# Side-chain substitutions in a nanobody against a DUF3088 protein

The target is a DUF3088 domain-containing protein from Alphaproteobacteria.

Target sequence: MNATQDRLFLLKQGFESPDYPGQRFFCWHCALLDGLLLTYPELTRKLSVERIEWSGPRKKIIALVGENNQSLPLLLLPQGETSVHQTGVFDGRSFISDKDAILQLLAERHGFPRLFPG

Starting nanobody, numbered sequentially rather than by an antibody scheme: QVQLVESGGGLVQAGGSLRLSCAASGSISSILFAGWYRQAPGKQRELVAAIDSDGSTNYADSVKGRFTISRDNAKNTVYLQMNSLKPGDTAVYYCNLILKLSSRRGRYWGQGTQVTVSS

Backbone model:
């Protein structure tokens, strides 16, 4: 349990949808973040990463940030911490549900490279 | 074009009250997130209070019980009621809104309003 770490939740890649039987998909926002994590494993020392199944309802996510905030990627800040990049709050906890805002937080708090402008 | 207008700051004696307002102008469908942040000289900007679209709120420990965030969706305005003010509350206060426009959303910052609490 890493209650003192930023917690990054990513969609597990290679998921299937009932609307497209037999086909496998990926989420490009989550795949981008997976690429950074793979490239800079040394920068994940204070970052907890968990992969979430595509299918709903996403009970763990709902319990953390509410029914209306189930989208991934999601970054949950430790209890009592905040960020200028946060996009929401649920039950006293701050979170970021925007890929670009997550990238900014990763650069500032964890030392990941910044997105190249352009 | 969206603009945020902050008002309500100023000089107040310790123990006093102020009400900050942040009004968003433009073609706005809704407020998705609102936060009041503050920055004192030499310090990093910190969240003071936030309210989400479902009404969930969060407050910095240093202001709990003294500050209240609220919003008026009809007026696209967010408020920070600040009671029992202390000299340590002296800072520039910024509103930050995530707004839903017609087909997109955006994050907007106010220009900042000075709050000075004298002992």
């Amino acid at each position: 349990m890493n209650a003192t770490q930023d917690r990054l939740f990513l969609l597990k890649q290679g998921f299937e949808s009932p609307d497209y039987p037999g086909q496998r998909f990926f989420c490009w926002h989550c795949a981008l973040l997976d690429g950074l994590l793979l490239t800079y494993p040394e920068l994940t020392r204070k970052l907890s990463v968990e992969r979430i199944e595509w299918s709903g309802p996403r009970k763990k996510i709902i319990a953390l940030v509410g029914e209306n905030n189930q989208s991934l990627p999601l970054l949950l800040l430790p209890q009592g911490e905040t960020s200028v990049h946060q996009t929401g709050v649920f039950d006293g906890r701050s979170f970021i549900s925007d890929k670009d805002a997550i990238l900014q937080l990763l650069a500032e708090r964890h030392g990941f490279p910044r997105l190249f402008p352009g | 074009q969206v603009q945020l207008v902050e008002s309500g700051g100023g000089l107040v004696q310790a123990g006093g009250s102020l009400r900050l307002s942040c009004a968003a102008s433009g073609s706005i469908s809704s407020i998705l997130f609102a936060g009041w942040y503050r920055q004192a000289p030499g310090k990093q900007r910190e969240l003071v209070a936030a309210i989400d679209s479902d009404g969930s709120t969060n407050y910095a420990d240093s202001v709990k019980g003294r500050f209240t965030i609220s919003r008026d969706n009809a007026k696209n305005t967010v408020y920070l009621q600040m009671n029992s003010l202390k000299p340590g509350d002296t800072a520039v206060y910024y509103c930050n809104l995530i707004l839903k426009l017609s087909s997109r959303r955006g994050r907007y910052w106010g220009q900042g309003t000075q709050v000075t609490v004298s002992s």

All structures and outcomes described here are computed predictions, not experimental measurements.

## Ser56→Ile

Ser56→Ile is predicted to impair binding severely relative to the starting design. In the binder's CDR2, serine rests against target Val89, whereas the isoleucine design cannot be placed reliably on the target. A branched hydrophobic side chain might seem a natural partner for valine, but it may be too bulky here.

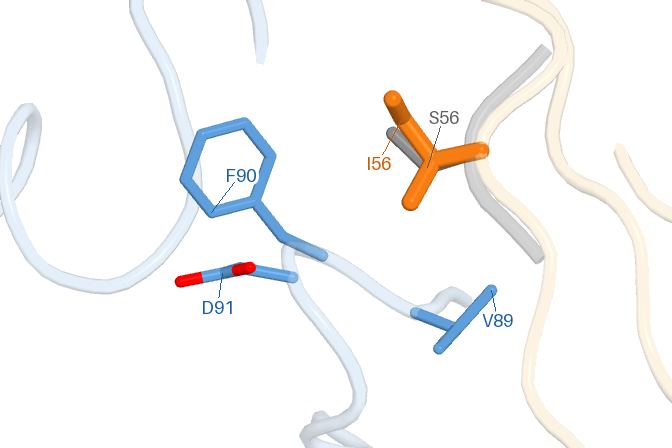
Ser56→Ile, overlaid on the earlier pose near target Val89, Phe90 and Asp91, with the old side chain gray, the new one orange and target residues blue. In every panel, a dashed line is a polar contact in that particular model; the text goes by what most predictions agree on, which may be fewer bonds.

## Arg107→Thr

With Arg107→Thr in CDR3, predicted affinity falls sharply. The arginine lies against target His85 and hydrogen-bonds to the backbone of Val84, His85 and Gln86. Threonine is probably too short to replace these bonds, and no dependable pose emerges.

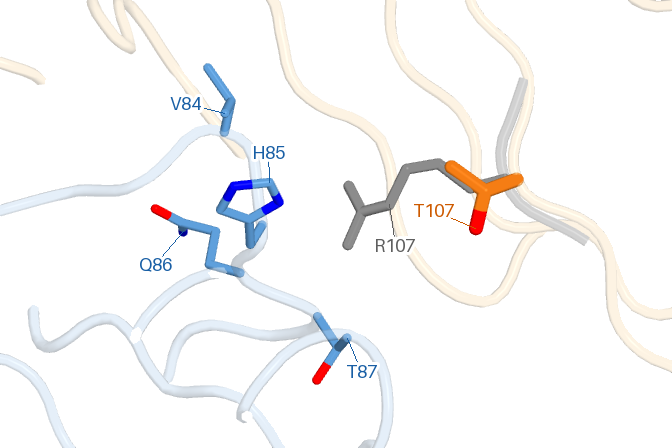
Arg107→Thr, overlaid on the earlier pose near target Val84, His85, Gln86 and Thr87.

## Asp54→Gln

The Asp54→Gln design underperforms in silico. This CDR2 aspartate only grazes target Phe90, yet glutamine leaves the binding mode uncertain. So faint a contact does not explain the loss, and the starting design remains the current lead.

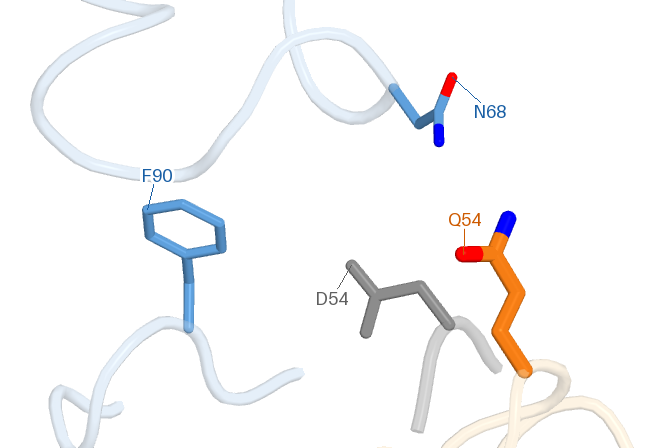
Asp54→Gln, shown with target Asn68 and Phe90.

## Asn58→Leu

Asn58→Leu is predicted to improve binding greatly, and this design becomes the current lead. The CDR2 asparagine touches target Val89 and hydrogen-bonds to Ser94. Leucine gives up that bond, keeps Val89 and extends to Gly92 and Arg93. Broader nonpolar packing appears to be worth more here than the polar contact.

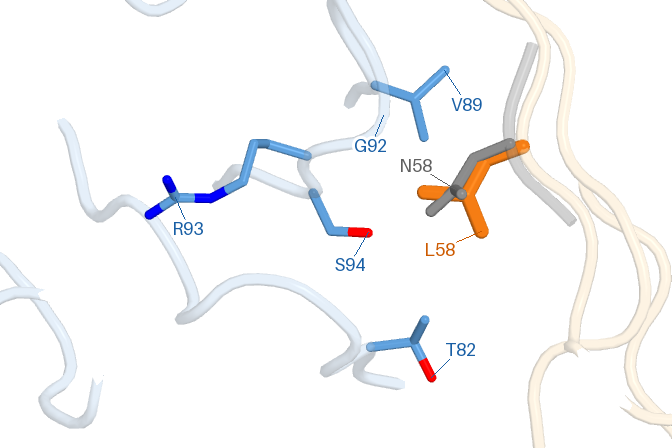
Asn58→Leu, shown with target Val89, Gly92, Arg93 and Ser94.

## Asp52→Asn

Predicted affinity rises with Asp52→Asn, which joins Leu58 in the current lead. Both side chains at this CDR2 position hydrogen-bond to the backbone of target Val89, and asparagine also nestles against Gly88 and Val89. A neutral amide of nearly the same shape may preserve the bond while avoiding the cost of burying a charge.

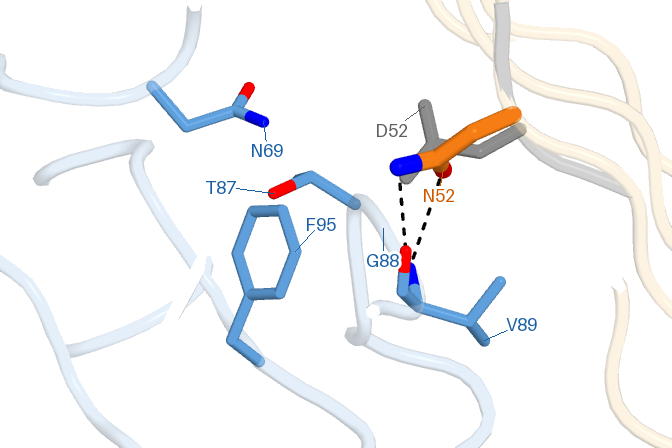
Asp52→Asn, shown with target Thr87, Gly88 and Val89.

## Arg107→Tyr

Arg107→Tyr is predicted to be strongly deleterious. Tyrosine finds a hydrogen bond to target Asp98 but forfeits arginine's bonds to the Val84–Gln86 backbone and its contact with His85. Binder Asn52 also loses target Gly88. The hydroxyl seems a poor replacement for a guanidinium group, which can donate hydrogen bonds in several directions.

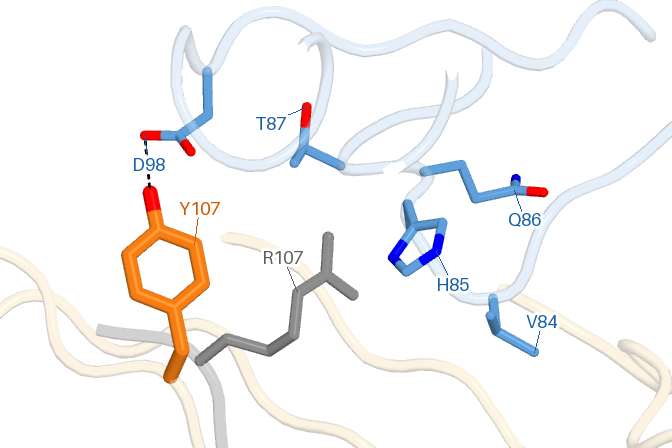
Arg107→Tyr, shown with target Val84, His85, Gln86 and Asp98.

## Leu58→Arg

The Leu58→Arg design falls far below the current lead in silico. Leucine's packing against target Val89, Gly92 and Arg93 gives way to an unresolved binding mode. A long, positively charged side chain plausibly suits neither the nonpolar valine nor the neighboring target arginine.

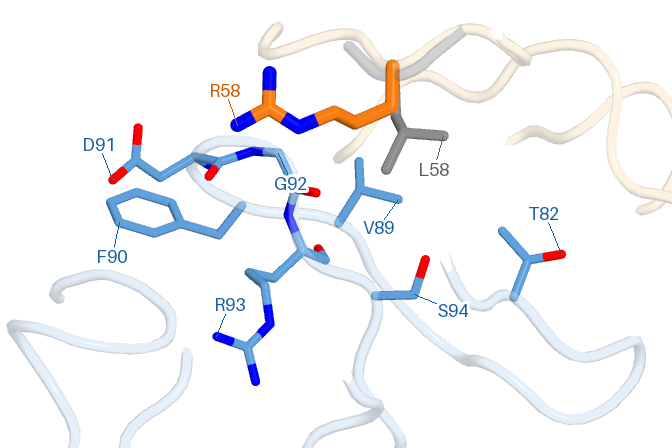
Leu58→Arg, overlaid on the earlier pose near target Val89, Gly92 and Arg93.

## Leu58→Ile

Leu58→Ile lowers predicted affinity. Isoleucine retains target Val89 but no longer reaches Gly92 or Arg93. Elsewhere, binder Ala50 loses target Val89 and binder Asn52 loses Gly88. Because the two side chains are isomers, the result suggests that the position of the branch matters.

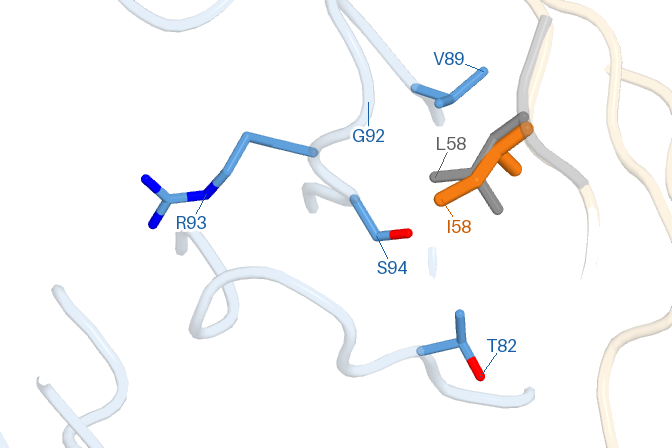
Leu58→Ile, shown with target Val89, Gly92 and Arg93.

## Asn52→His

Asn52→His is predicted to impair binding markedly. Asparagine fits against target Gly88 and Val89 while bonding to the Val89 backbone; with histidine, the complex has no trustworthy pose. Histidine can form hydrogen bonds too, but its ring may be too large to do so this close to the target strand.

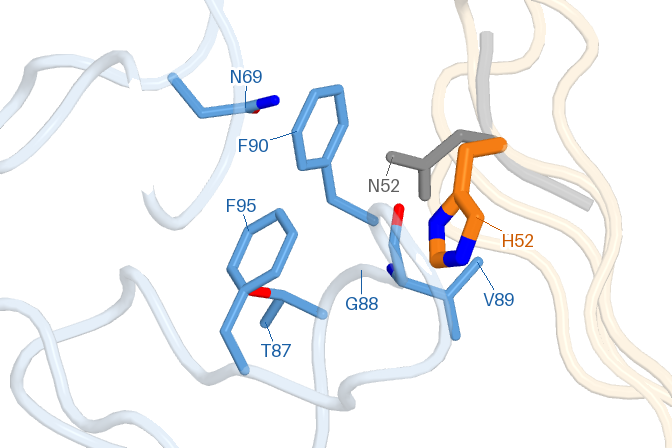
Asn52→His, overlaid on the earlier pose near target Gly88, Val89 and Phe90.

## Leu58→Val

Predicted affinity drops steeply with Leu58→Val. Valine still touches target Val89 and Gly92 but misses Arg93, and binder Ala50 again parts from Val89. Like isoleucine, valine branches next to the backbone, which may fit poorly here. The contacts do not explain why its penalty is larger.

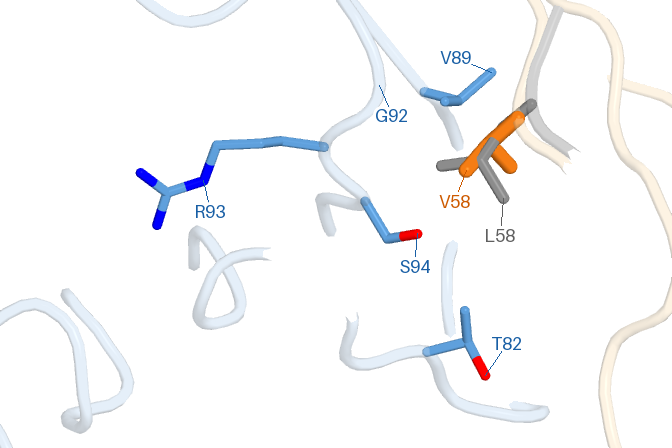
Leu58→Val, shown with target Val89, Gly92 and Arg93.

## Asn52→Leu

The Asn52→Leu design underperforms by a wide margin in silico. Leucine resembles asparagine in outline but cannot make its hydrogen bond to the backbone of target Val89, and no reliable placement is found. This position appears to need polarity as well as a compact shape.

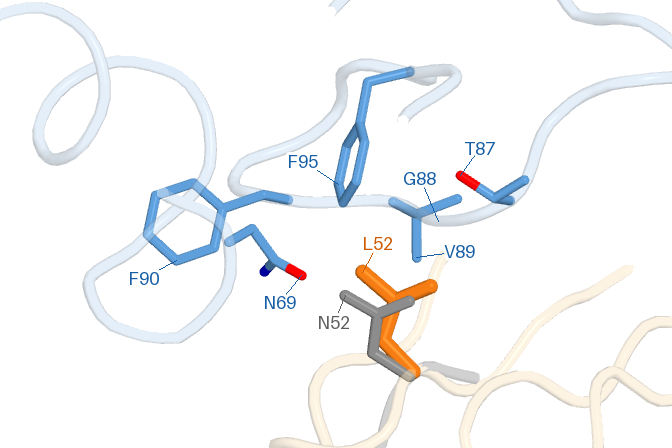
Asn52→Leu, overlaid on the earlier pose near target Gly88, Val89 and Phe90.

## Arg107→Leu

For Arg107→Leu, the predicted effect is strongly deleterious. Where arginine bonds to the target's Val84–Gln86 backbone, leucine makes no lasting contact. Binder Trp109 also loses target Val84, and binder Asn52 loses Gly88. Taken with threonine and tyrosine, this points to a need for arginine's combination of reach and hydrogen-bond donors.

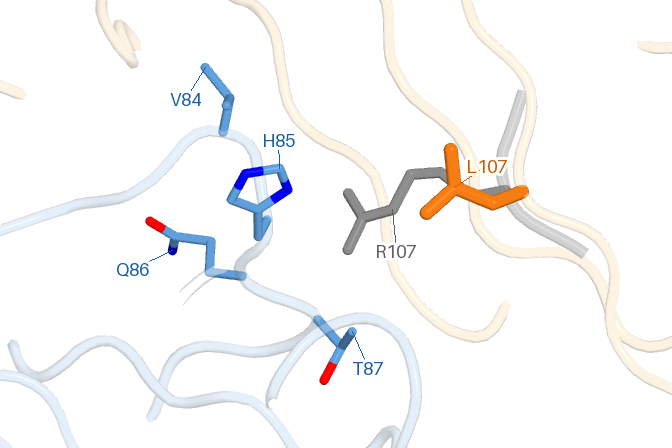
Arg107→Leu, shown with target Val84, His85, Gln86 and Thr87.

## Ile98→Phe

Ile98→Phe in the binder's CDR3 is predicted to be beneficial, and it joins Asn52 and Leu58 in the current lead. Isoleucine touches only target Thr87, while the phenyl ring also reaches target Asp98. Binder Arg107 gains packing against target Thr87 and Ala101, suggesting that the ring helps position it.

CDR2 gives up some contact in exchange: binder Ala50, Asn52 and Leu58 lose target Val89, Gly88 and Arg93, respectively. Those contacts are therefore unlikely to be essential.

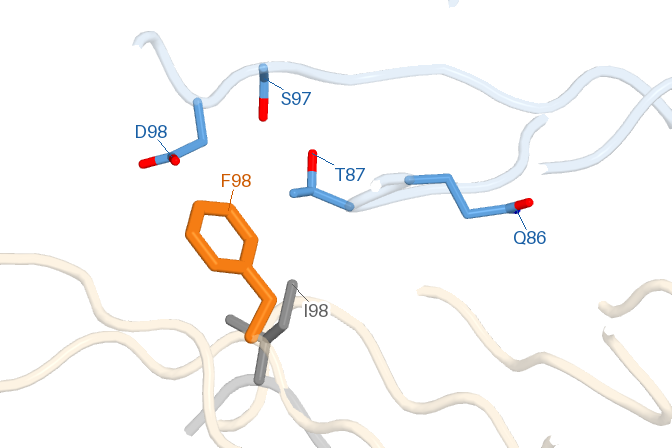
Ile98→Phe, shown with target Thr87, Ser97 and Asp98.

## Leu58→Gly

Leu58→Gly is predicted to impair binding. Leucine covers target Val89 and Gly92, whereas glycine only brushes Val89. Binder Arg45 loses target Val84, and binder Arg107 trades packing on Thr87 and Ala101 for hydrogen bonds to the His85 and Gln86 backbone. Binder Arg105 also forms a salt bridge with target Asp98. These polar gains apparently do not make up for the lost packing.

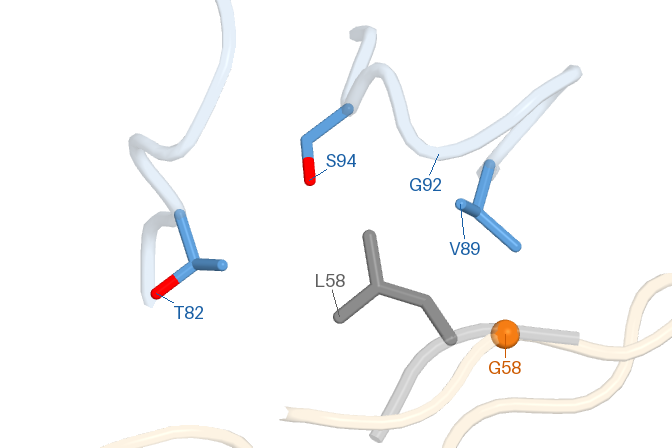
Leu58→Gly, shown with target Val89, Gly92 and Ser94.

## Phe98→Gln

Replacing binder Phe98 with glutamine (Phe98→Gln) reduces predicted affinity. Glutamine keeps target Thr87 but not Asp98, and binder Arg107 loses Thr87 and Ala101. The very contacts that arrived with phenylalanine disappear, consistent with a supporting role for the rigid ring.

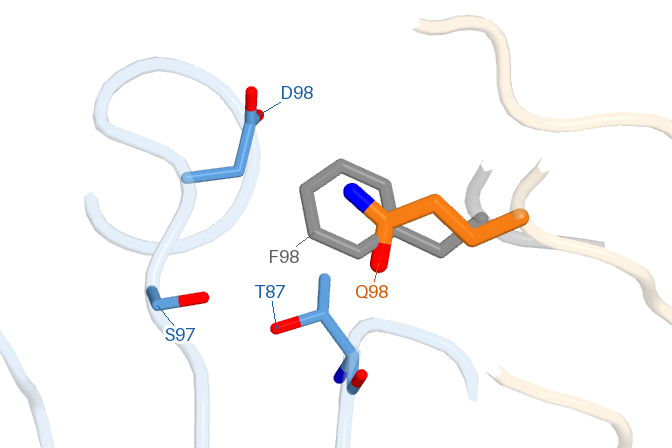
Phe98→Gln, shown with target Thr87, Ser97 and Asp98.

## Phe98→Gly

The Phe98→Gly design underperforms the current lead in silico. Without a side chain, the position has no persistent contact with target Thr87 or Asp98, and binder Arg107 loses target Ala101. Binder Ala50 regains target Val89, but that seems too little to offset the missing ring.

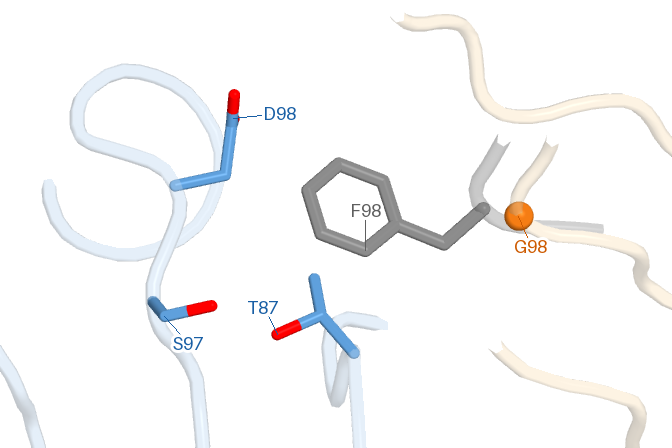
Phe98→Gly, shown with target Thr87, Ser97 and Asp98.

## Phe98→Asn

Phe98→Asn is predicted to be deleterious. Asparagine only skims target Thr87 and misses Asp98, while binder Arg107 loses its packing on Thr87 and its hydrogen bond to the Val84 backbone. Despite the nearby threonine and aspartate, this site appears to prefer a broad ring to either amide.

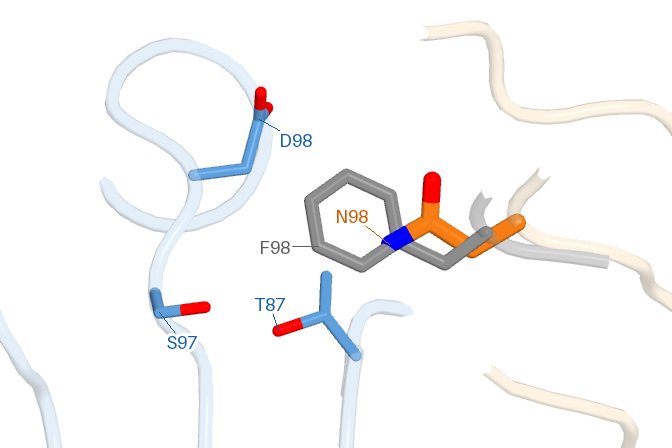
Phe98→Asn, shown with target Thr87, Ser97 and Asp98.

## Asn52→Val

With Asn52→Val, predicted affinity falls substantially. Valine still packs against target Val89 but cannot hydrogen-bond to its backbone, and binder Leu58 loses target Gly92. As with leucine at position 52, nonpolar bulk seems unable to stand in for the backbone bond.

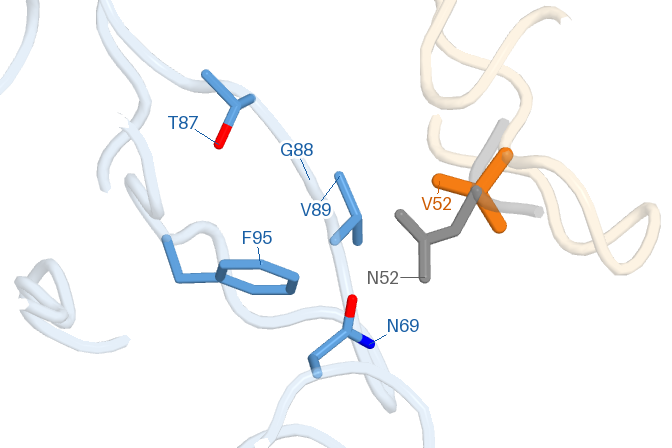
Asn52→Val, shown with target Thr87, Gly88 and Val89.

## Phe33→Gln

Phe33→Gln is predicted to impair binding severely. The binder's CDR1 ring lies across target Gln86, Thr87 and Gly88, and the glutamine design has no well-defined pose. Glycine leaves the target backbone exposed, offering a surface that a flat ring probably covers better than a flexible polar chain.

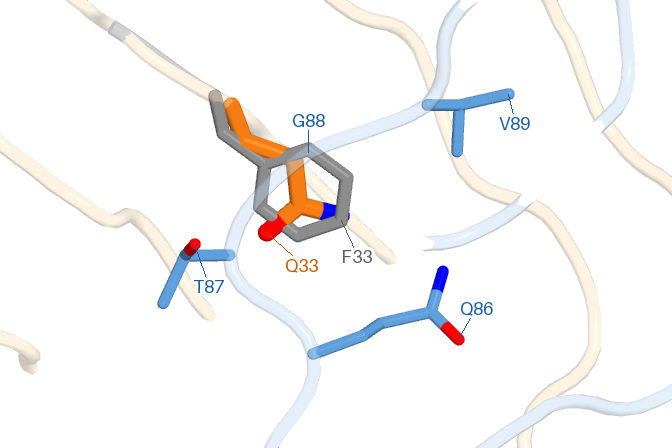
Phe33→Gln, overlaid on the earlier pose near target Gln86, Thr87 and Gly88.

## Asp52→Asn + Asn58→Leu + Ile98→Phe

The best design overall carries Asp52→Asn + Asn58→Leu + Ile98→Phe. It far outperforms the starting nanobody in silico, and its interface is predicted with confidence. Asn58→Leu gives the largest single step.

Final sequence: QVQLVESGGGLVQAGGSLRLSCAASGSISSILFAGWYRQAPGKQRELVAAINSDGSTLYADSVKGRFTISRDNAKNTVYLQMNSLKPGDTAVYYCNLFLKLSSRRGRYWGQGTQVTVSS

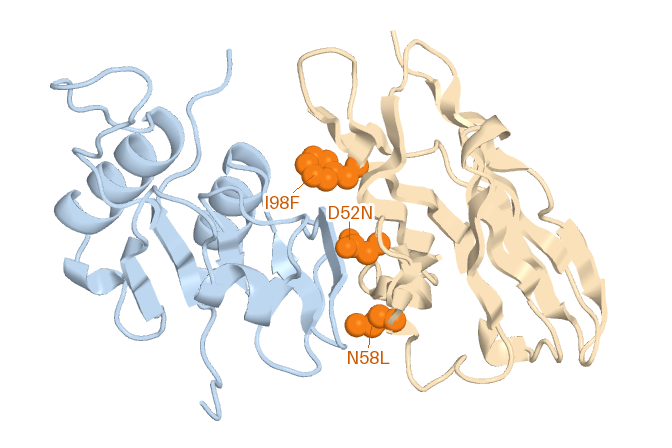
The whole final complex, with the target pale blue, the binder pale orange and the substituted side chains at positions 52, 58 and 98 as orange spheres.

## What this target wants from a binder

The predictions favor a binder that follows the target from Thr82 to Gly92, combining backbone hydrogen bonds with closely fitted packing, and that also reaches target Asp98 and Ala101.

In CDR2, they favor a compact, neutral hydrogen-bonding residue at binder position 52, with asparagine bonding to the target's Val89 backbone. Aspartate does less well, and histidine, leucine and valine do far worse. Binder position 58 prefers leucine against target Val89 and Gly92. Hydrophobicity alone is not enough, since isoleucine and valine underperform, as do asparagine, arginine and glycine.

In CDR1 and CDR3, the predictions favor aromatic rings at binder Phe33, over target Gln86–Gly88, and binder Phe98, against target Thr87 and Asp98. Glutamine is disfavored at both, as are asparagine, glycine and isoleucine at 98. Binder position 107 calls for arginine, which bonds to the target's Val84 backbone and packs against His85, Thr87, Asp98 and Ala101; threonine, tyrosine and leucine all carry large predicted penalties.

The binder's framework completes the modelled interface. Tyr37 bonds to the backbone of target Ser83 and joins Arg45 and Trp109 around target Val84, while Leu47 rests on target Thr82. These positions are not varied, so their tolerance is unknown. Finally, the predictions favor keeping binder Asp54 and Ser56: both make only modest contact, yet the larger side chain tried at each leaves the pose uncertain.